Q: The target is an HMA (heavy-metal-associated) domain-containing protein from bacteria, and the binder is a nanobody.

Target sequence: MRTITAIISVEKLTANAIAPLTAALKQVPGVQSIDFSLERSVAVVEFDGGEAKVDDLLRAVQQAGYQVL

Starting nanobody: EVKLVESGGGLVQPGGSLRLSCAASGRTSSLYAVGWYRQTPGKQRDLVAGIINVGFTIYGDSVKGRFTISRDNTKNTVYLQMNSLKPEDTAVYYCAATTGYAIDADDIEYWGQGTQVTVSS

Folding the sequences together gives this model.
Amino acid sequence: MRTITAIISVEKLTANAIAPLTAALKQVPGVQSIDFSLERSVAVVEFDGGEAKVDDLLRAVQQAGYQVL
Amino acid sequence: EVKLVESGGGLVQPGGSLRLSCAASGRTSSLYAVGWYRQTPGKQRDLVAGIINVGFTIYGDSVKGRFTISRDNTKNTVYLQMNSLKPEDTAVYYCAATTGYAIDADDIEYWGQGTQVTVSS
């Protein structure tokens, strides 16, 4: 029960990516909130550290077709 | 290895300002995030502010609007401008750095030695 914030830099994050990345990240157990900064090309994800790890989030982003920087 | 050295702490009156500096040396090119945590006796270190390589910044709820984190890449230095200081801001402030994407005290790889900030009338 420990909320962790991950700030994931994604290559060329555009508005078209929001829906697929949101869907992929929501499938990771423990994800609590998902926000994006298109200006900075980052996804800001809050998650339960007891249920997920940052690597799970990175894998979800990559499997959705986006490159993590 | 990375070495972090804080400076700029001290005693200030409520409503005053201080600027903290964190100079990084060593293998700094792999760092993803640099930021500040603070700790009062008997409590855990709390996130104050962080900045990542692309310039995205985050702040703890209690300091939003009063503190500003910034970076000078030519000096490998991160700054924390602290305005409108309150007695509740009294703490030891630690510079922190990580190569990872998680902004959590348990995931911080490098810590400075800390600088005391005291806000008292």
């Amino acid at each position: 029960m420990r909320t962790i914030t991950a700030i994931i830099s994604v290559e060329k994050l555009t508005a078209n990516a929001i829906a697929p990345l949101t869907a992929a990240l929501k499938q990771v157990p423990g994800v609590q909130s998902i926000d994006f900064s298109l200006e900075r090309s980052v996804a800001v994800v809050e998650f339960d550290g007891g249920e997920a790890k940052v690597d799970d989030l990175l894998r979800a982003v990559q499997q959705a077709g986006y490159q993590v920087l | 290895e990375v070495k972090l050295v804080e400076s700029g702490g001290g005693l200030v009156q409520p409503g005053g300002s201080l600027r903290l500096s964190c100079a990084a040396s060593g293998r700094t090119s792999s760092l993803y995030a640099v930021g500040w945590y603070r700790q009062t006796p008997g409590k855990q270190r709390d996130l104050v502010a962080g900045i990542i390589n692309v310039g995205f910044t985050i702040y703890g709820d209690s300091v939003k609007g009063r503190f500003t984190i910034s970076r000078d890449n030519t000096k490998n230095t991160v700054y924390l401008q602290m305005n409108s200081l309150k007695p509740e801001d009294t703490a030891v402030y630690y510079c922190a750095a990580t190569t990872g994407y998680a902004i959590d005290a348990d995931d911080i790889e490098y810590w400075g030695q800390g600088t005391q900030v005291t806000v008292s009338s």

Where do they meet?

A: The site centers on the target strand from T3 to S9. Around it lie S37, V42 and V44 in other strands, V54 and L58 in a helix, and R2, R40, V68 and L69 in loops. All structures and binding outcomes here are computational estimates, and none has been measured. Numbering runs sequentially along each chain, without an antibody scheme.

Q: What does the replacement Y32F, in the binder's CDR1, do?

A: Predicted binding is greatly reduced from the starting design. Y32 rests against target I7 and S9 and hydrogen-bonds to their backbone, whereas the variant has no reliable pose. Phenylalanine lacks only the hydroxyl, which suggests that those bonds matter.

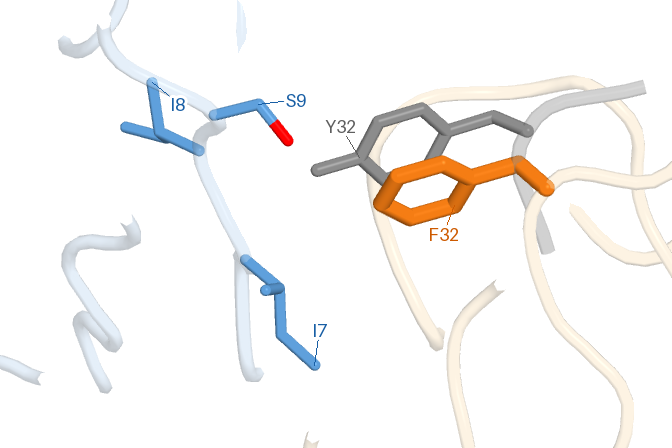
Y32F beside target I7, I8 and S9, with the old side chain gray, the new one orange and target residues blue. Only one of the repeated predictions is pictured each time, with dashes for its possible hydrogen bonds; the text follows the consensus of the predictions, so the two can differ.

Q: What about F56D, in CDR2?

A: Computed binding goes down sharply. F56 lies across target I7, S37, R40, V42 and V44. With aspartate the binder cannot be placed confidently, probably because a small, charged group suits this largely nonpolar patch poorly.

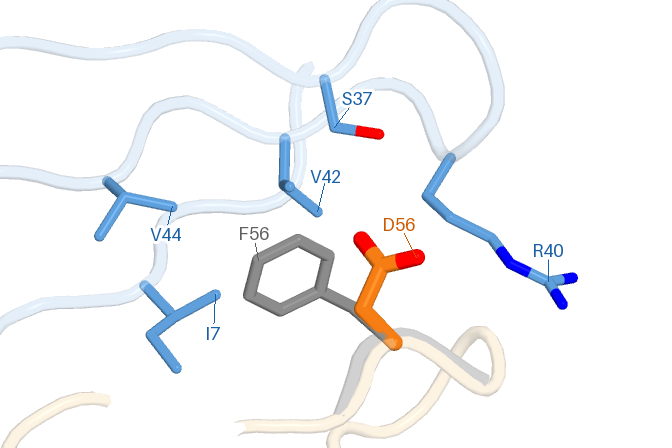
F56D laid onto the earlier design's pose, with target I7, S37, R40, V42 and V44.

Q: And D104V, in CDR3?

A: It is far inferior by the score. D104 sits against target I4, so a hydrophobic residue might seem suitable, yet valine yields no dependable arrangement of the complex.

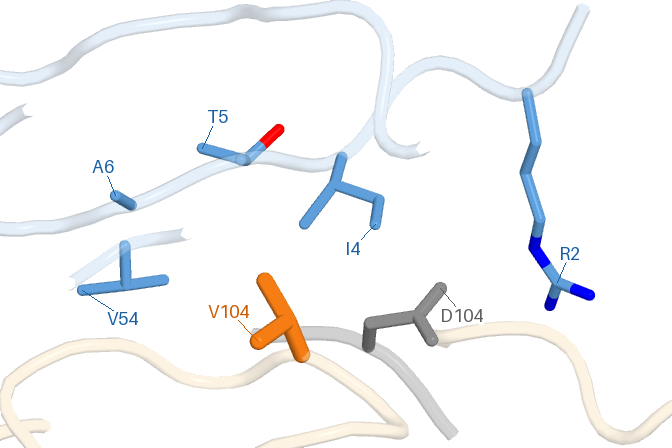
D104V with target R2, I4, T5, A6 and V54.

Q: How does Y101L, also in CDR3, fare?

A: Predicted binding drops steeply. Y101 pairs backbone to backbone with target I7, nestles against target V54, L58 and V68, and hydrogen-bonds to the backbone of L69. The leucine variant's pose is uncertain; it presumably lacks the reach and polar tip to do the same.

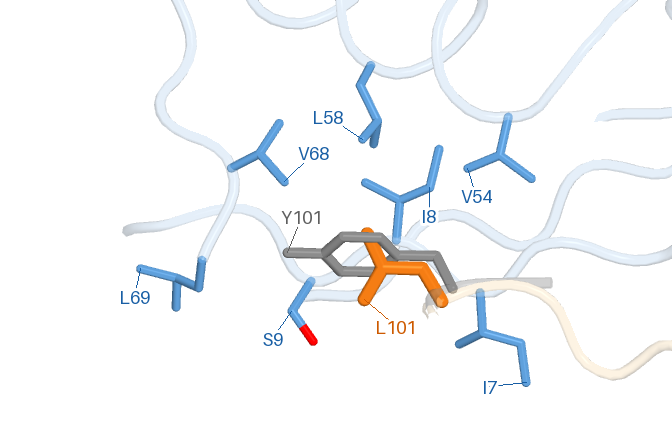
Y101L among target I7, V54, L58, V68 and L69.

Q: What if the replacement is Y101F?

A: Computed binding is again greatly reduced, with no trustworthy pose. Keeping the ring is not enough, which points to the tyrosine hydroxyl and its likely bond to target L69.

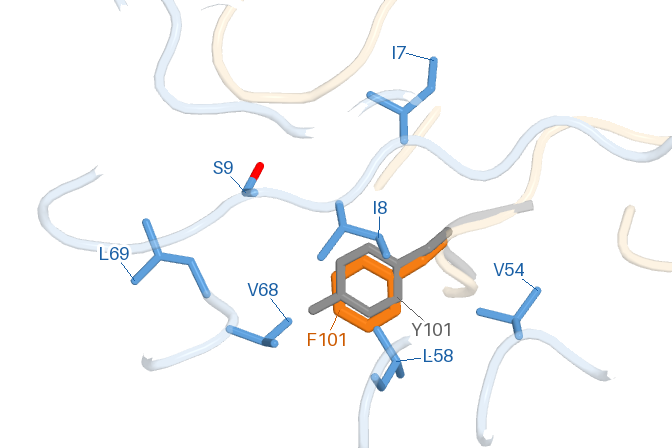
Y101F among target I7, V54, L58, V68 and L69.

Q: Back in CDR2, what comes of F56S?

A: It is far inferior by the score, and its placement is unresolved. Serine is neutral, so the problem it shares with aspartate is probably the loss of the ring covering target I7, V42 and V44.

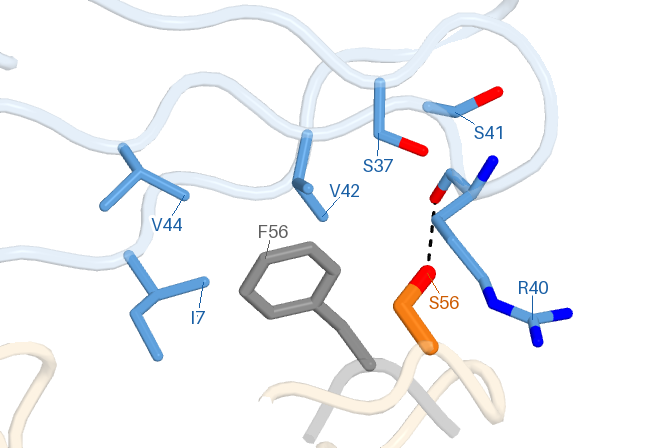
F56S with target I7, S37, R40, V42 and V44.

Q: What does D104L give?

A: A large reduction in predicted binding. Like valine, leucine leaves no convincing pose, suggesting that this position needs a polar group despite lying beside target I4.

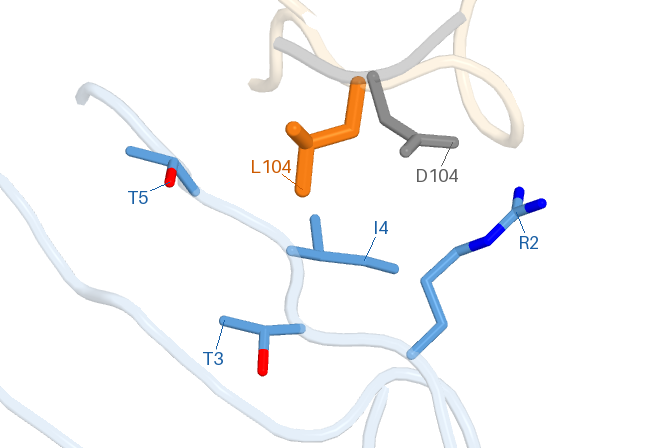
D104L beside target R2, T3, I4 and T5.

Q: And G55E, in CDR2?

A: Computed binding goes down, so the start remains the best design so far. G55 only grazes target R40. Glutamate might be expected to attract that arginine, but no reliable pose emerges; the loop may have little tolerance for a side chain here.

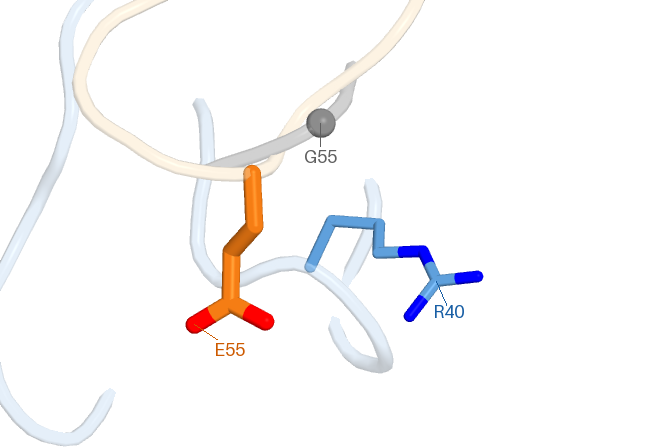
G55E near target R40.

Q: How does the step to D104N turn out?

A: Predicted binding is greatly improved, making this the best design so far. N104 keeps the contact with target I4 and adds hydrogen bonds to the backbone of T3 and T5. Binder D107 also gains a salt bridge to target R2. Asparagine's amide can donate hydrogen bonds, unlike the side chains of aspartate, valine and leucine, which plausibly explains the difference.

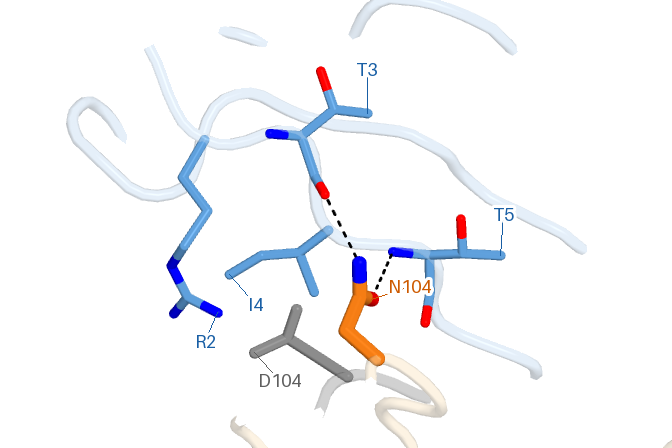
D104N beside target R2, T3, I4 and T5.

Q: With N104 carried forward, what does V54N in the binder's CDR2 do?

A: Computed binding goes up, and the replacement is kept. Valine's backbone already hydrogen-bonds to target R40. Asparagine preserves that and adds bonds to the R40 backbone and to target S9. The S9 bond does not persist across models, so the R40 bond is the firmer explanation.

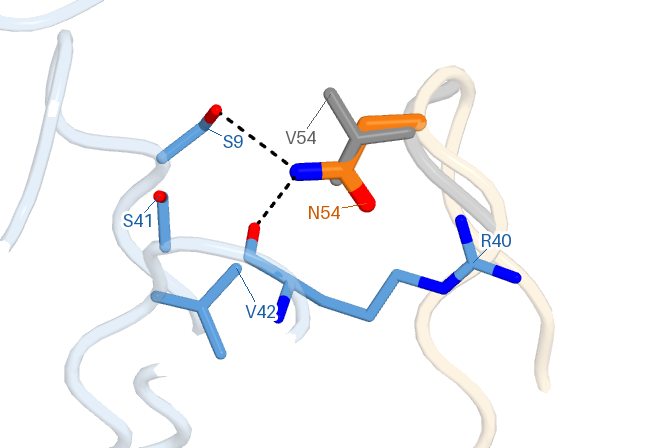
Binder V54N with target S9, R40, S41 and V42.

Q: What about adding I108M, in CDR3?

A: It is superior by the score and becomes the best design so far. Neither isoleucine nor methionine touches the target consistently, so the contacts do not explain the gain.

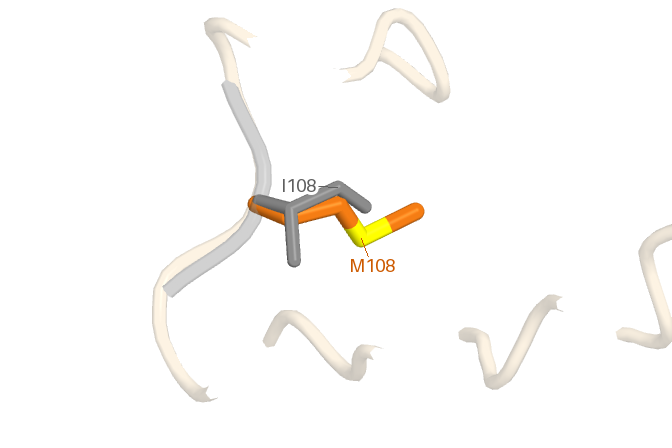
I108M, with no target residue close enough to be drawn.

Q: And I103V, in the same loop?

A: Predicted binding is essentially unchanged, and I103 stays. Both residues pair their backbone with that of target T5 and lean on T5 and I7, so isoleucine's extra carbon appears to add little.

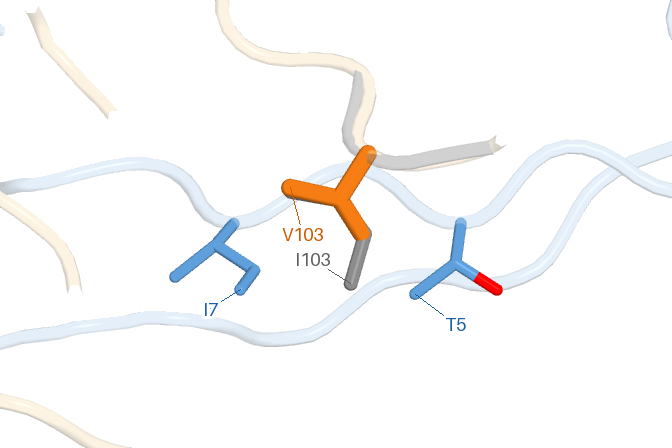
I103V beside target T5 and I7.

Q: How does F56Q compare with the best design so far?

A: It is inferior by the score. Glutamine still meets target R40 and V42 but loses the ring's contacts with I7, S37 and V44. As with aspartate and serine, a polar side chain seems unable to cover this patch.

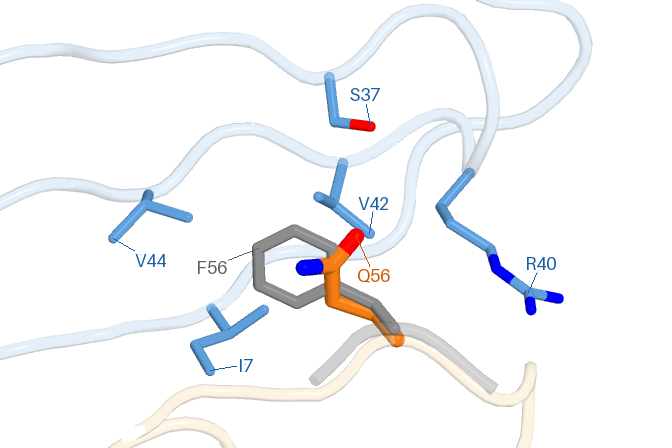
F56Q with target I7, S37, R40, V42 and V44.

Q: What happens with A33Y, in CDR1?

A: Computed binding holds about level, so A33 remains. Alanine makes no lasting contact with the target, and the much larger tyrosine merely brushes target I7.

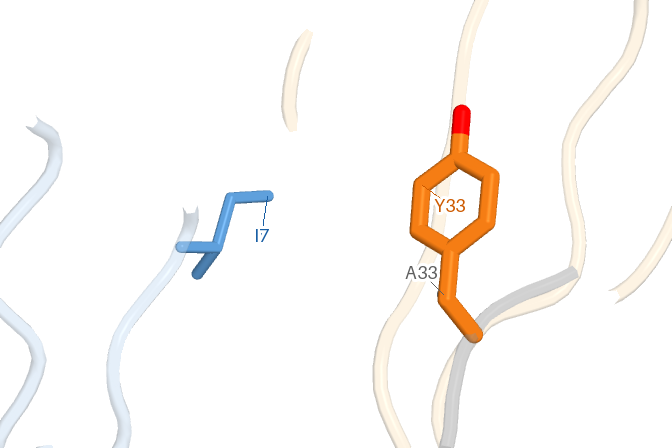
A33Y near target I7.

Q: What does the step to A102G, in CDR3, bring?

A: Predicted binding falls steeply. A102 lightly touches target I4, T5, A6 and V54, and glycine loses the touch on I4. The salt bridge to target R2 also moves from binder D107 to D106. Glycine's flexibility may unsettle the stretch between binder Y101 and I103 that pairs with the target strand.

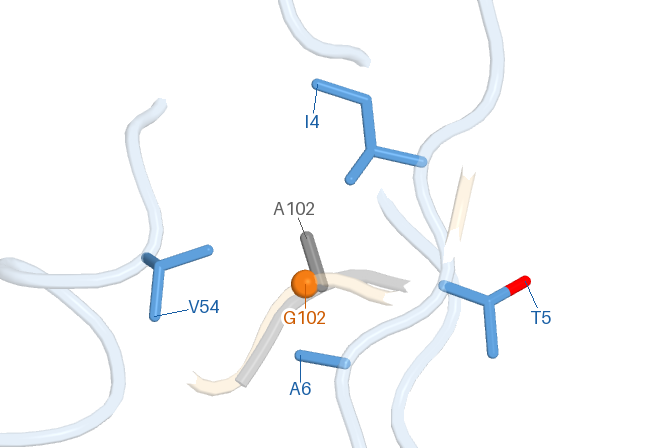
A102G with target I4, T5, A6 and V54.

Q: And N54D in the binder?

A: Computed binding is reduced. Aspartate keeps the bond from its own backbone to target R40 but loses the one to R40's backbone. Like valine, it lacks a side-chain donor, which seems to count for more than a negative charge near the arginine.

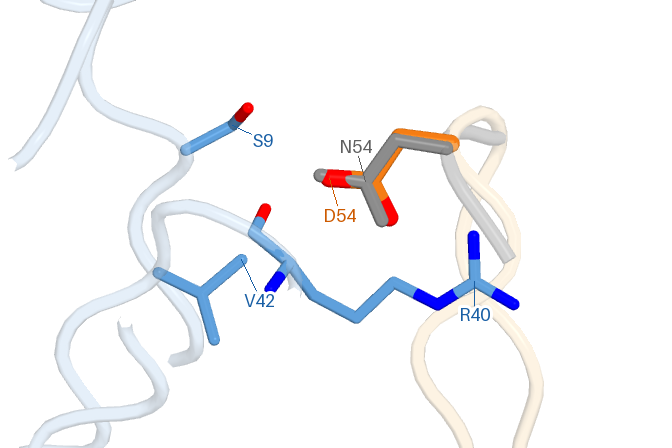
Binder N54D with target S9, R40 and V42.

Q: Next to it, how does G55L fare?

A: It is far inferior by the score. Leucine, like glycine, only skims target R40, but its neighbors' contacts change. Binder N54 loses its bonds to R40 and F56 loses contact with target S37, although binder N53 gains a hydrogen bond to target S9. Together with G55E, this suggests that the loop's shape depends on glycine.

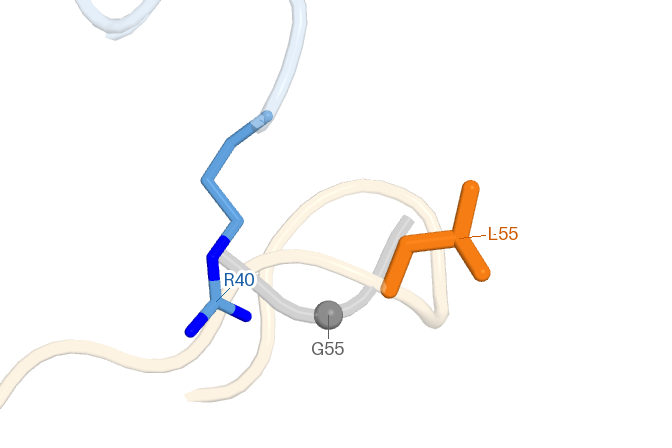
G55L near target R40.

Q: What about D107N, in CDR3?

A: Predicted binding is about the same, and D107 is retained. The salt bridge to target R2 gives way to faint contacts with R2 and I4. That bridge therefore seems dispensable, and is unlikely to be the main source of the gain from D104N.

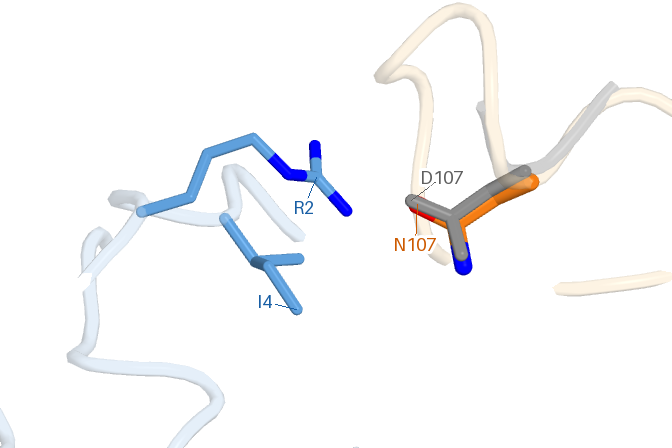
D107N near target R2 and I4.

Q: Which design ranks highest overall?

A: The one combining V54N, D104N and I108M. Its predicted binding is greatly improved over the start, and its interface is modelled with confidence.

Its sequence: EVKLVESGGGLVQPGGSLRLSCAASGRTSSLYAVGWYRQTPGKQRDLVAGIINNGFTIYGDSVKGRFTISRDNTKNTVYLQMNSLKPEDTAVYYCAATTGYAINADDMEYWGQGTQVTVSS

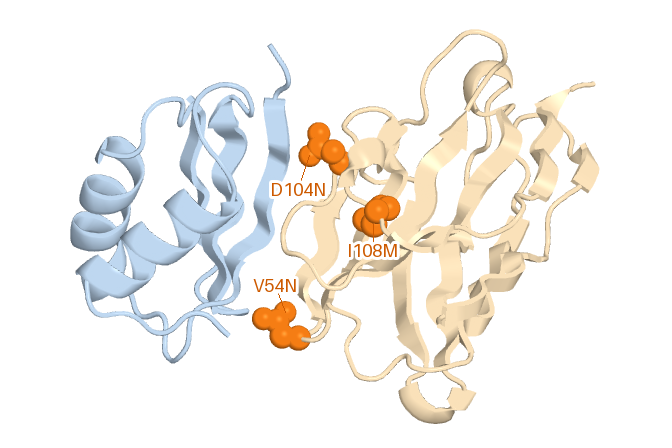
The whole final complex, with the target pale blue, the binder pale orange and side chains that differ from the start as orange spheres.

Q: So what does this target want from a binder?

A: The predictions favor a binder that satisfies the target's exposed backbone. Binder Y101 and I103 pair their main chain with target I7 and T5, while tyrosines at 32 and 101 and asparagines at 54 and 104 offer side-chain hydrogen bonds to the target backbone. The nonpolar patch around target I7 favors phenylalanine at binder position 56, with I52 and I58 also resting on I7. Binder G55 and A102 appear to support loop shape, and methionine is preferred at 108 for reasons the contacts leave open. Valine at 103, tyrosine at 33 and asparagine at 107 are tolerated.

The predictions argue against removing the hydroxyl at binder position 32 or 101, putting a polar residue at 56, adding bulk at 55 or placing glycine at 102. At 54 and 104, they favor a neutral amide over both the acidic and the hydrophobic side chains tried.